# Side-chain swaps in a minibinder against an ImmA/IrrE family metallo-endopeptidase

The target is an ImmA/IrrE family metallo-endopeptidase from Hyphomicrobiales.

Target sequence: MVKFIPSEAIDKIALAHRRALGFRDDQMIDGMTLITKLKKRYPEFNYLRVQNGSLKDADAQWDDRKKLITITEATFAGINRENPRSLFAVVHEVGHALLGHKGILNRGPSSLVAASFSANLKRMEHQANSYAASFLMPDTQLLRTMTVEQIIKVYNVSREAARIRWSQFR

Starting minibinder, the first template: QRLLSDEDLTDEELLRFFFDLFFGGPDSPLGFADFAVFAALFDPSDPDFFQFARRYVREYREYAAQ

Backbone model:
Amino acid sequence: MVKFIPSEAIDKIALAHRRALGFRDDQMIDGMTLITKLKKRYPEFNYLRVQNGSLKDADAQWDDRKKLITITEATFAGINRENPRSLFAVVHEVGHALLGHKGILNRGPSSLVAASFSANLKRMEHQANSYAASFLMPDTQLLRTMTVEQIIKVYNVSREAARIRWSQFR
Amino acid sequence: QRLLSDEDLTDEELLRFFFDLFFGGPDSPLGFADFAVFAALFDPSDPDFFQFARRYVREYREYAAQ
Repeated sequence: MVKFIPSEAIDKIALAHRRALGFRDDQMIDGMTLITKLKKRYPEFNYLRVQNGSLKDADAQWDDRKKLITITEATFAGINRENPRSLFAVVHEVGHALLGHKGILNRGPSSLVAASFSANLKRMEHQANSYAASFLMPDTQLLRTMTVEQIIKVYNVSREAARIRWSQFR
Repeated sequence: QRLLSDEDLTDEELLRFFFDLFFGGPDSPLGFADFAVFAALFDPSDPDFFQFARRYVREYREYAAQ
């Protein structure tokens, strides 16, 4: 079941979590530093690197039963190069973890279950995307005064992500 | 149910809603316990808390009406 969480609450959750991990409001998130901080804060989390293609089209995955974050070798390499897409993919999975999104639901459900399953998957993905944007570009007074170019420079996010975030405060 | 009505909730009712949300309702936004995240959502000492809480309930009502 996907919980009702409005976008303003996701902003507060993401900002609180960012601060609890020890990141400043104006700090670029380094993906390796994030993983290190997650390991310290949540000792029950597990981490695995896998061959490219092992997650089909996905860059990363959260398994709630195993408390496992899996990333591809390409995603791991991208994190080391400060690639914005690779960082977003990891934070998106952290969003699934924090928001309690359950289940690897890929085992061929019936057509009726598939329709309900698809709507729930879309809602979970939307929430995880909202979490990732809010974590990387926190809703603070500082951010609300920034231009798109300043958001890109300070937070090392894609132009598309920065423009979308910037538009949410206008 | 008063939560699903168009009526404004009192401040006490909002506090009860958020207390239930955080402490055991099936609609809890937390996937695992993290006190710092909980404290950010439930802070009635924040001067903006009750305005935020009213917006949350409004959006919840819109979602529930679907």

All structures and outcomes here are computed rather than measured, and real binding may differ.

## Trial 1: F32->W

What the F32->W swap does to predicted binding, relative to the template, is essentially nothing. The binder's F32 sits in a loop and rests against target Y42, F45 and A97. Tryptophan keeps these partners and also reaches H17, L38, W62, V94 and L98. This largely hydrophobic site seems to accept either ring, without rewarding the larger one. The template keeps F32.

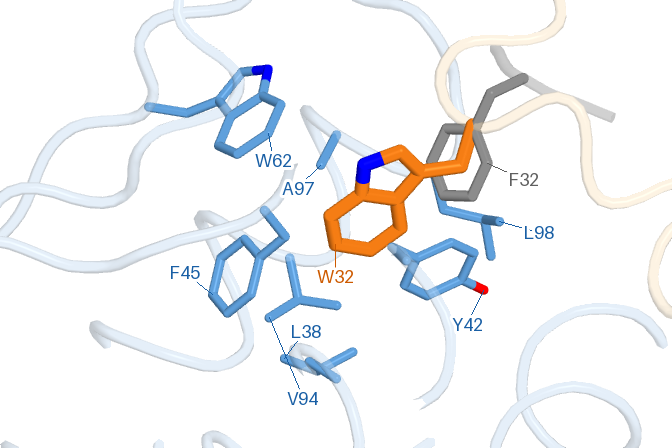
F32->W, with the old side chain in gray, the new one in orange and target residues, including Y42, F45, W62 and A97, in blue. Each close-up shows one of several predicted models, with close polar atoms joined by dashes; the text counts only contacts that most of the models share.

## Trial 2: P29->W

After P29->W, the binder is predicted to hold the target far more loosely than the template does. The loop proline only grazes target K3, I5, L98 and L99, and the variant has no reliable pose. Proline's rigidity may shape the loop, or tryptophan may be too bulky here. The swap is dropped.

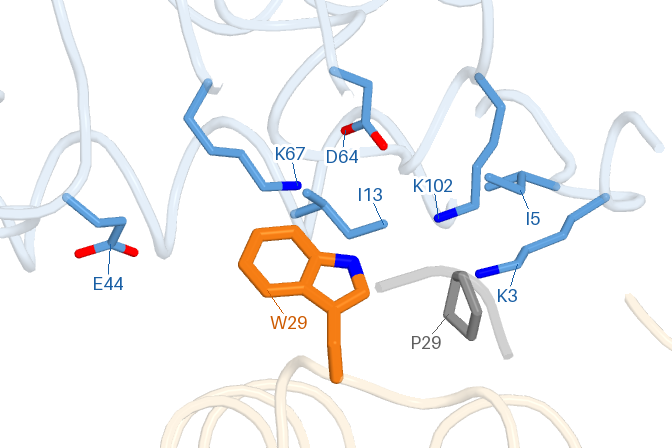
P29->W, with the variant laid onto the template's pose near target K3, I5 and K102.

## Trial 3: Y60->K

Carrying Y60->K, the binder is expected to bind much worse than the template. Y60, in the binder's third helix, lies against target F4. With lysine, the complex cannot be modelled with confidence. A flexible, charged chain is probably a poor substitute for a ring beside that phenylalanine. Y60 stays.

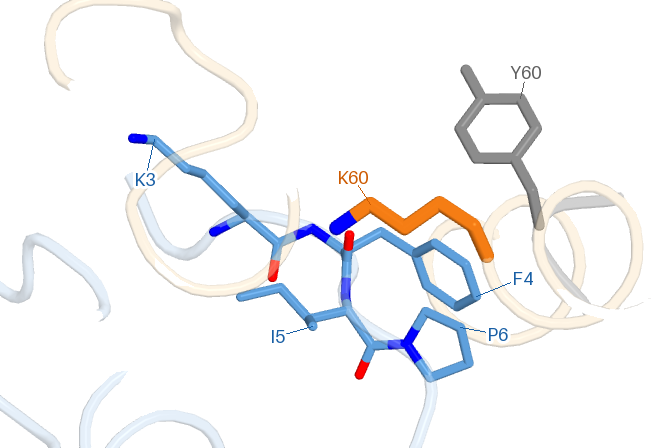
Y60->K, with the variant laid onto the template's pose beside target K3, F4, I5 and P6.

## Trial 4: E59->T

The effect of E59->T on predicted binding is to reduce it. Both glutamate and threonine touch target F4 from the third helix, so the contacts do not explain the loss. One possibility is that threonine, branched close to the backbone, suits a helix less well. The template keeps E59.

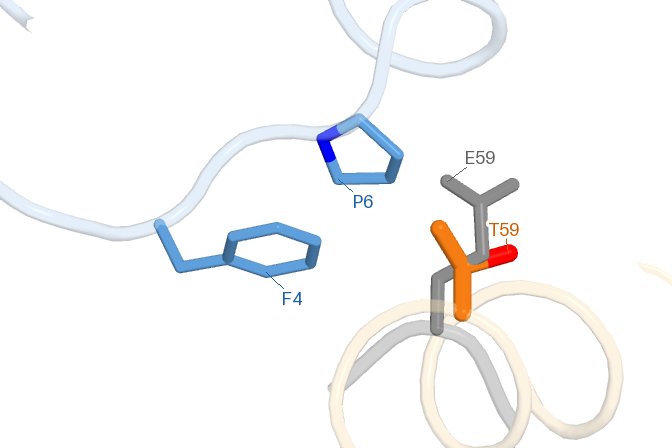
E59->T beside target F4 and P6.

## Trial 5: F52->Q

After F52->Q, the modelled grip on the target is far looser than the template's. The binder's F52, also in the third helix, covers target E8, A9 and K12. The glutamine variant finds no dependable placement. Although two of these partners are charged, their carbon stems and the alanine offer a nonpolar surface that a ring likely covers better than an amide. The swap is discarded.

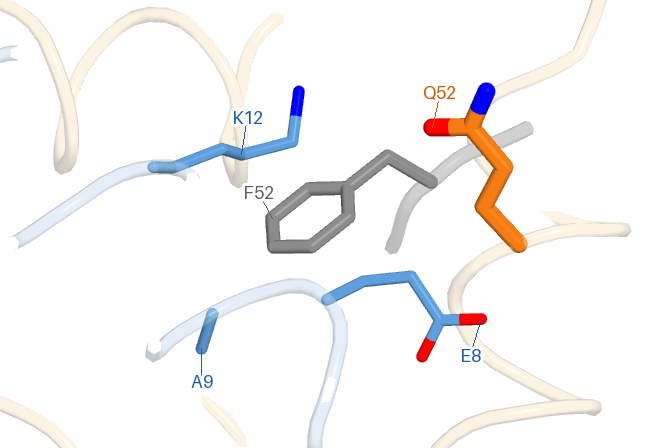
F52->Q beside target E8, A9 and K12.

## Trial 6: D34->N

Carrying D34->N, the binder is predicted to bind worse than the template. In the binder's loop, D34 forms a salt bridge with target R41 and both touches and hydrogen-bonds to Y42. Asparagine gives these up for a hydrogen bond to the backbone of target L98. Since the two side chains are nearly the same shape, the missing charge is the likely cause. D34 stays.

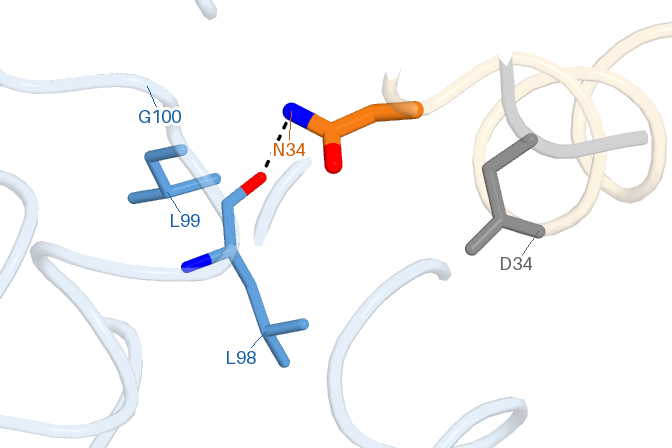
D34->N, with the old binder laid onto the new pose near target L98, L99 and G100.

## Trial 7: G31->N

What G31->N does to computed binding is next to nothing. The loop glycine makes a backbone-to-backbone hydrogen bond with target L98, whereas asparagine merely brushes K102, and the pose shifts. Binder D34 gains a salt bridge to target K3, binder A40 meets I13, and binder V37 leaves H17 and picks up L99. The gains and losses appear to cancel, and the template is unchanged.

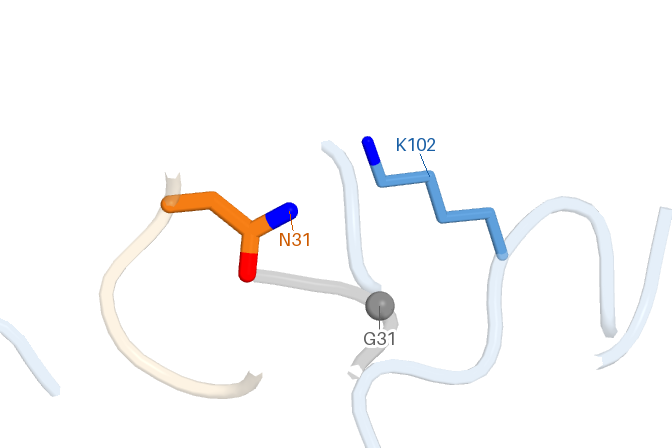
G31->N, with the old binder laid onto the new pose near target K102.

## Trial 8: R55->L

After R55->L, the binder is expected to hold on much more weakly than the template. R55 reaches from the third helix to form a salt bridge with target E8. Leucine cannot pair with a carboxylate, and no trustworthy pose emerges, which suggests that the charge pair helps anchor this helix. R55 is retained.

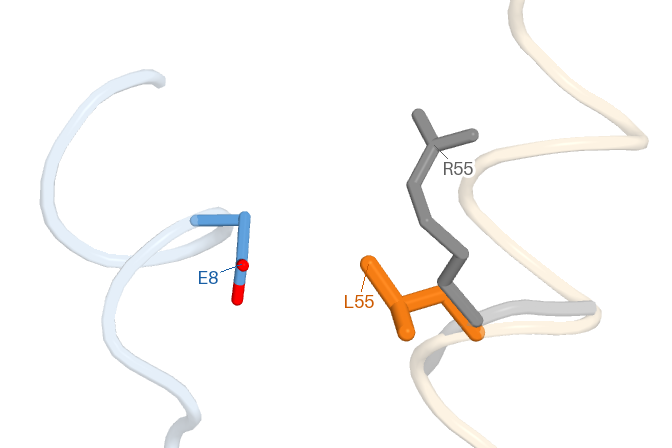
R55->L beside target E8.

## Trial 9: Y63->M

Carrying Y63->M, the binder binds far worse than the template in the prediction. Y63, near the end of the third helix, is another ring against target F4. With methionine, the binder's placement becomes uncertain. Hydrophobic character alone seems insufficient, and the flat, rigid ring may be what counts. The swap is dropped.

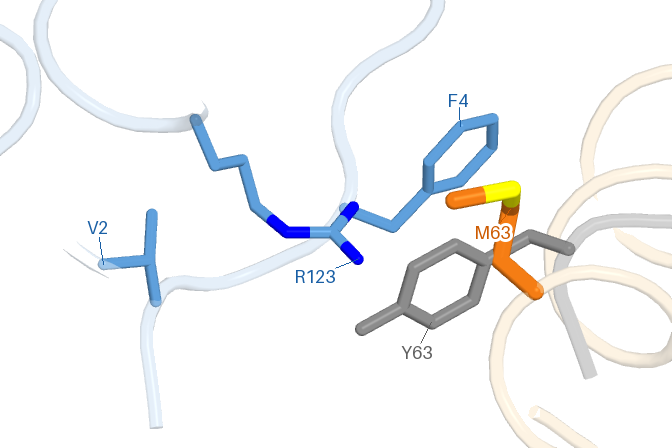
Y63->M near target V2, F4 and R123.

## Trial 10: V37->T

The V37->T swap reduces predicted binding relative to the template. V37, in the binder's second helix, nestles against target I13 and H17. The threonine variant adopts a different pose, in which this residue only skims target R41. Threonine resembles valine with a hydroxyl in place of a methyl group, so the site probably disfavors the added polarity. V37 stays.

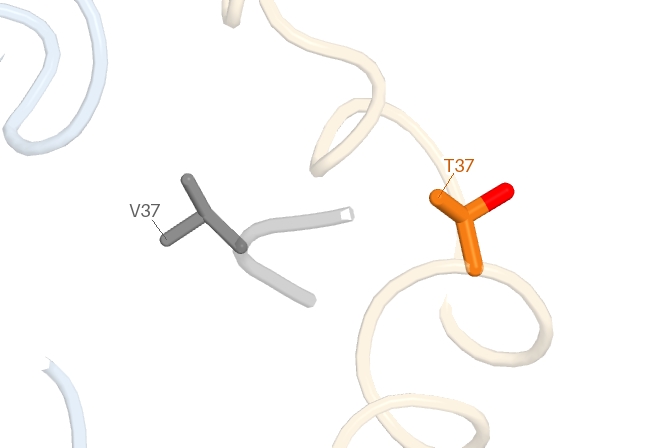
V37->T, with the old binder laid onto the new pose and no target residue close enough to draw.

## Trial 11: D34->Y

After D34->Y, the predicted hold is far looser than the template's. Tyrosine removes the charge that pairs with target R41 and puts a large ring where aspartate bonds to target Y42. No convincing pose results. Together with the asparagine trial, this points to a need for a small acidic residue, with bulk perhaps adding to the penalty. The template keeps D34.

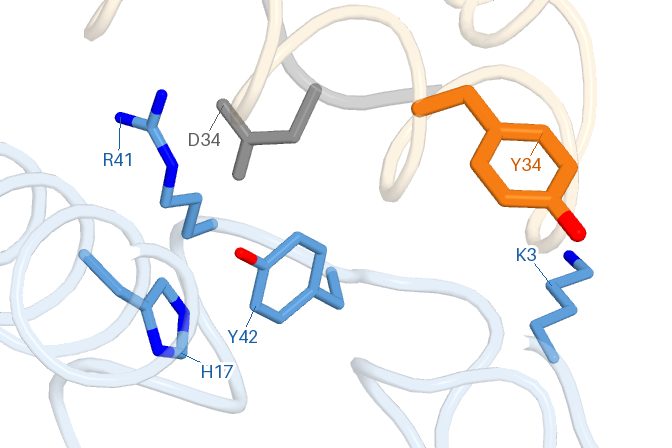
D34->Y, with the variant laid onto the template's pose near target K3, H17, R41 and Y42.

## Trial 12: L41->V

Carrying L41->V, the binder is predicted to bind better than the template. From the second helix, leucine touches target A9, K12 and I13, while valine keeps just K12 and I13. Binder V37 also loses I13, and binder E59 comes near the like-charged target E8. These changes do not explain the gain, though a smaller nonpolar side chain may let the helices settle more comfortably. This variant becomes the template.

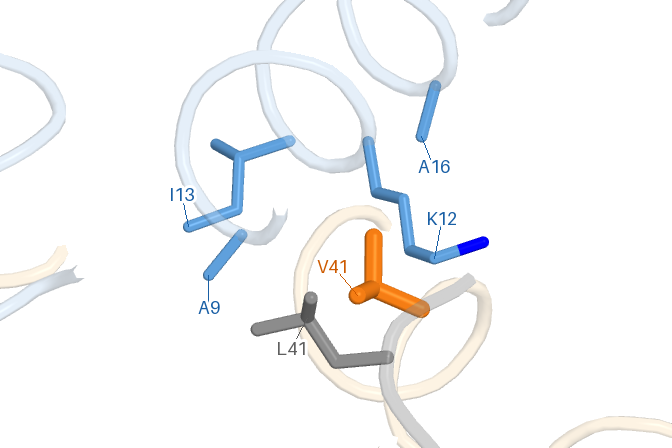
L41->V beside target A9, K12, I13 and A16.

## Trial 13: V41->E

What V41->E does to predicted binding, relative to the new template, is reduce it sharply. Valine lies against target K12 and I13. Glutamate could in principle pair with the lysine, yet the variant has no well-defined pose. Burying a charge against I13 probably costs more than such a pairing returns. V41 stays.

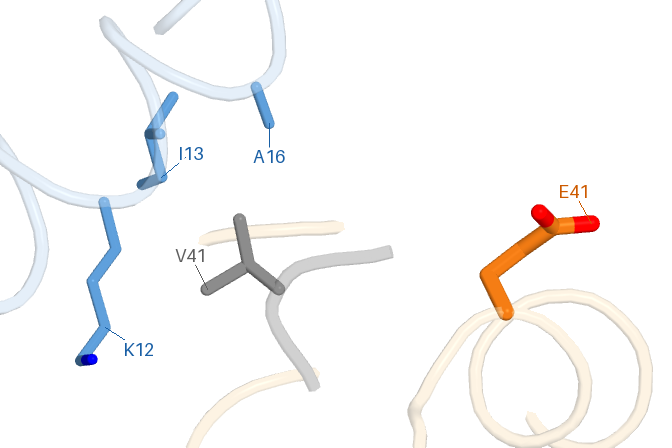
V41->E, with the variant laid onto the template's pose beside target K12, I13 and A16.

## Trial 14: A33->L

After A33->L, the binder is expected to hold on about as tightly as the template. The loop alanine lightly touches target Y42, F45, A97 and L98, and leucine makes firmer contact with L98. Binder F22 gains target I13 and binder Y56 gains F4, but binder D34 no longer rests against Y42, and binder F38 leaves I13 and L98. The extra bulk seems only to redistribute the packing, and the swap is not kept.

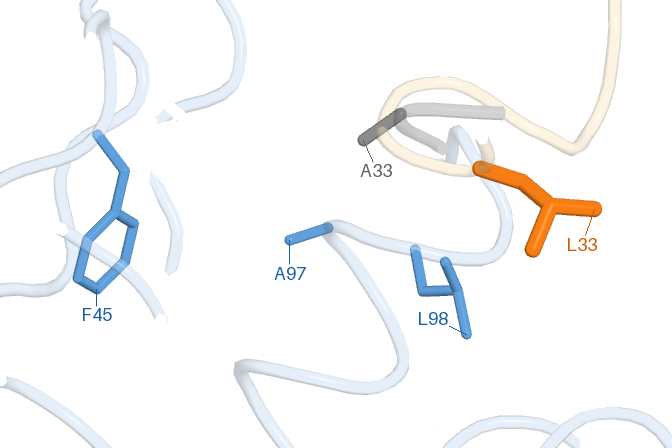
A33->L beside target F45, A97 and L98.

## Trial 15: G31->S

Carrying G31->S, the binder binds worse than the template in the model. In this template, the glycine just grazes target G100. Serine adds a hydrogen bond to target K3, but binder P29 loses K3 and binder F38 loses L98. The new bond may not repay the lost packing. Asparagine was tolerated in the earlier template, so glycine is not strictly required, but it stays.

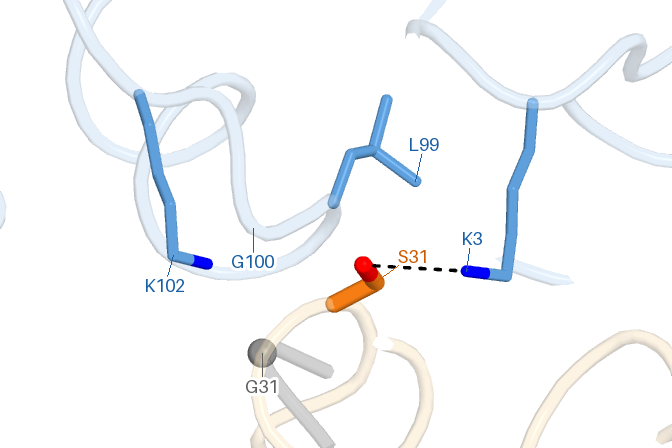
G31->S near target K3, L99, G100 and K102.

## Trial 16: S28->G

The effect of S28->G on predicted binding is to improve it. The loop serine has no consistent partner on the target, whereas glycine hydrogen-bonds through its backbone to target K3. Binder F22 gains target I13, and binder F32 gains Y42 and F45. Meanwhile, binder P29 loses K3, and binder F38 loses I13 and L98. Glycine's backbone freedom plausibly lets the loop seat better. The swap joins V41 in the template.

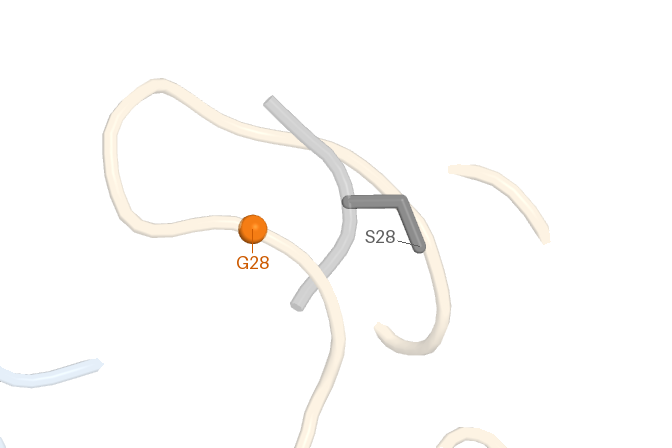
S28->G, with the old binder laid onto the new pose and no target residue close enough to draw.

## Trial 17: P26->L

After P26->L, the computed hold is much looser than the template's. Neither residue at this loop position makes lasting contact with the target, yet binder F22 loses target I13 and binder Y56 loses its packing against F4. The effect is presumably indirect, with proline holding the loop in a shape that positions other residues. P26 is retained.

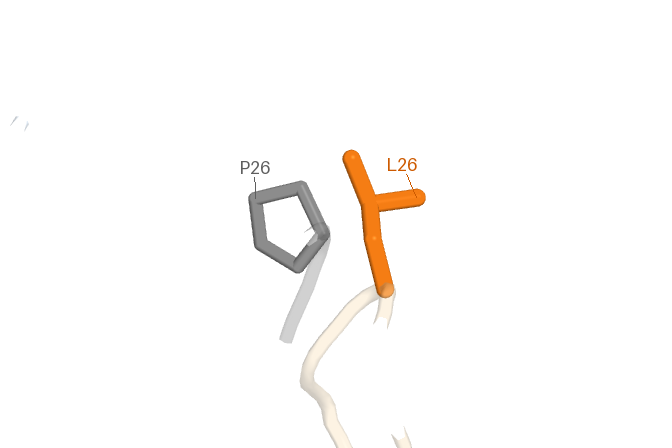
P26->L, with no target residue close enough to draw.

## Trial 18: L30->E

Carrying L30->E, the binder is predicted to bind like the template. The loop leucine leans on target L99, while glutamate lies against G100 and K102. Binder G31 gains a backbone hydrogen bond to target D64, and binder F32 reaches H17 and L38, but binder G28 loses its bond to K3. The loop apparently has a second, comparable arrangement. The template keeps L30.

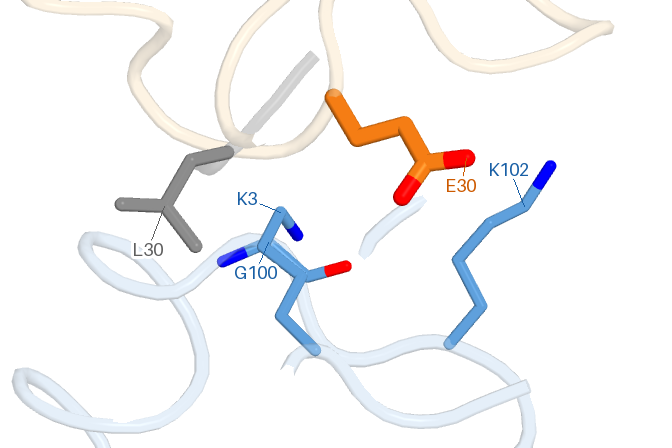
L30->E, with the old binder laid onto the new pose near target K3, G100 and K102.

## Trial 19: L30->A

What L30->A does to expected binding is essentially nothing. Alanine also trades target L99 for G100 and K102, with the same gains at binder G31 and F32 and the same loss at G28. Because such different replacements behave alike, the rearrangement probably follows from removing leucine and owes little to glutamate's charge. The template is unchanged.

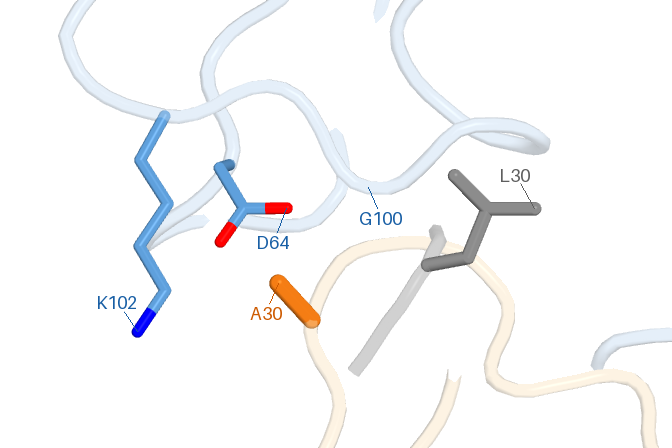
L30->A, with the old binder laid onto the new pose near target D64, G100 and K102.

## The design and its target

The best design carries L41->V and S28->G. It is predicted to bind far better than the starting minibinder, and its interface is modelled with confidence.

Final sequence: QRLLSDEDLTDEELLRFFFDLFFGGPDGPLGFADFAVFAAVFDPSDPDFFQFARRYVREYREYAAQ

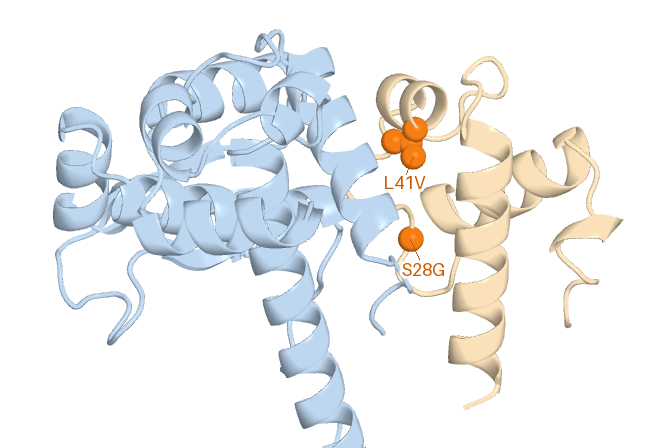
The whole final complex, with the target in pale blue, the binder in pale orange and the side chains that differ from the start as orange spheres.

Along the binder's third helix, the predictions favor aromatic rings and a charge pair. Y60 and Y63 surround target F4 together with E59 and the untested Y56, which also hydrogen-bonds to the F4 backbone. Binder F52 covers target E8, A9 and K12, and binder R55 pairs with E8.

On the second helix, they favor compact nonpolar side chains, with valine at 37 against target A16 and H17, and valine at 41 against target K12 and I13.

In the loop, they favor a large aromatic at 32, for the site formed by target Y42, F45, W62, A97 and L98, and aspartate at 34, for target R41 and Y42. Prolines at 26 and 29 and glycine at 28 appear to set the loop's shape, and the backbones of binder L21, G24 and G28 hydrogen-bond to target K3. Positions 30 and 33 tolerate the swaps tried, while 31 gives mixed results.

The predictions argue against replacing the third helix's rings with flexible chains, removing the charges at 34 and 55, putting polar groups at 37 or 41, and swapping out the loop prolines, even one that makes no steady contact with the target.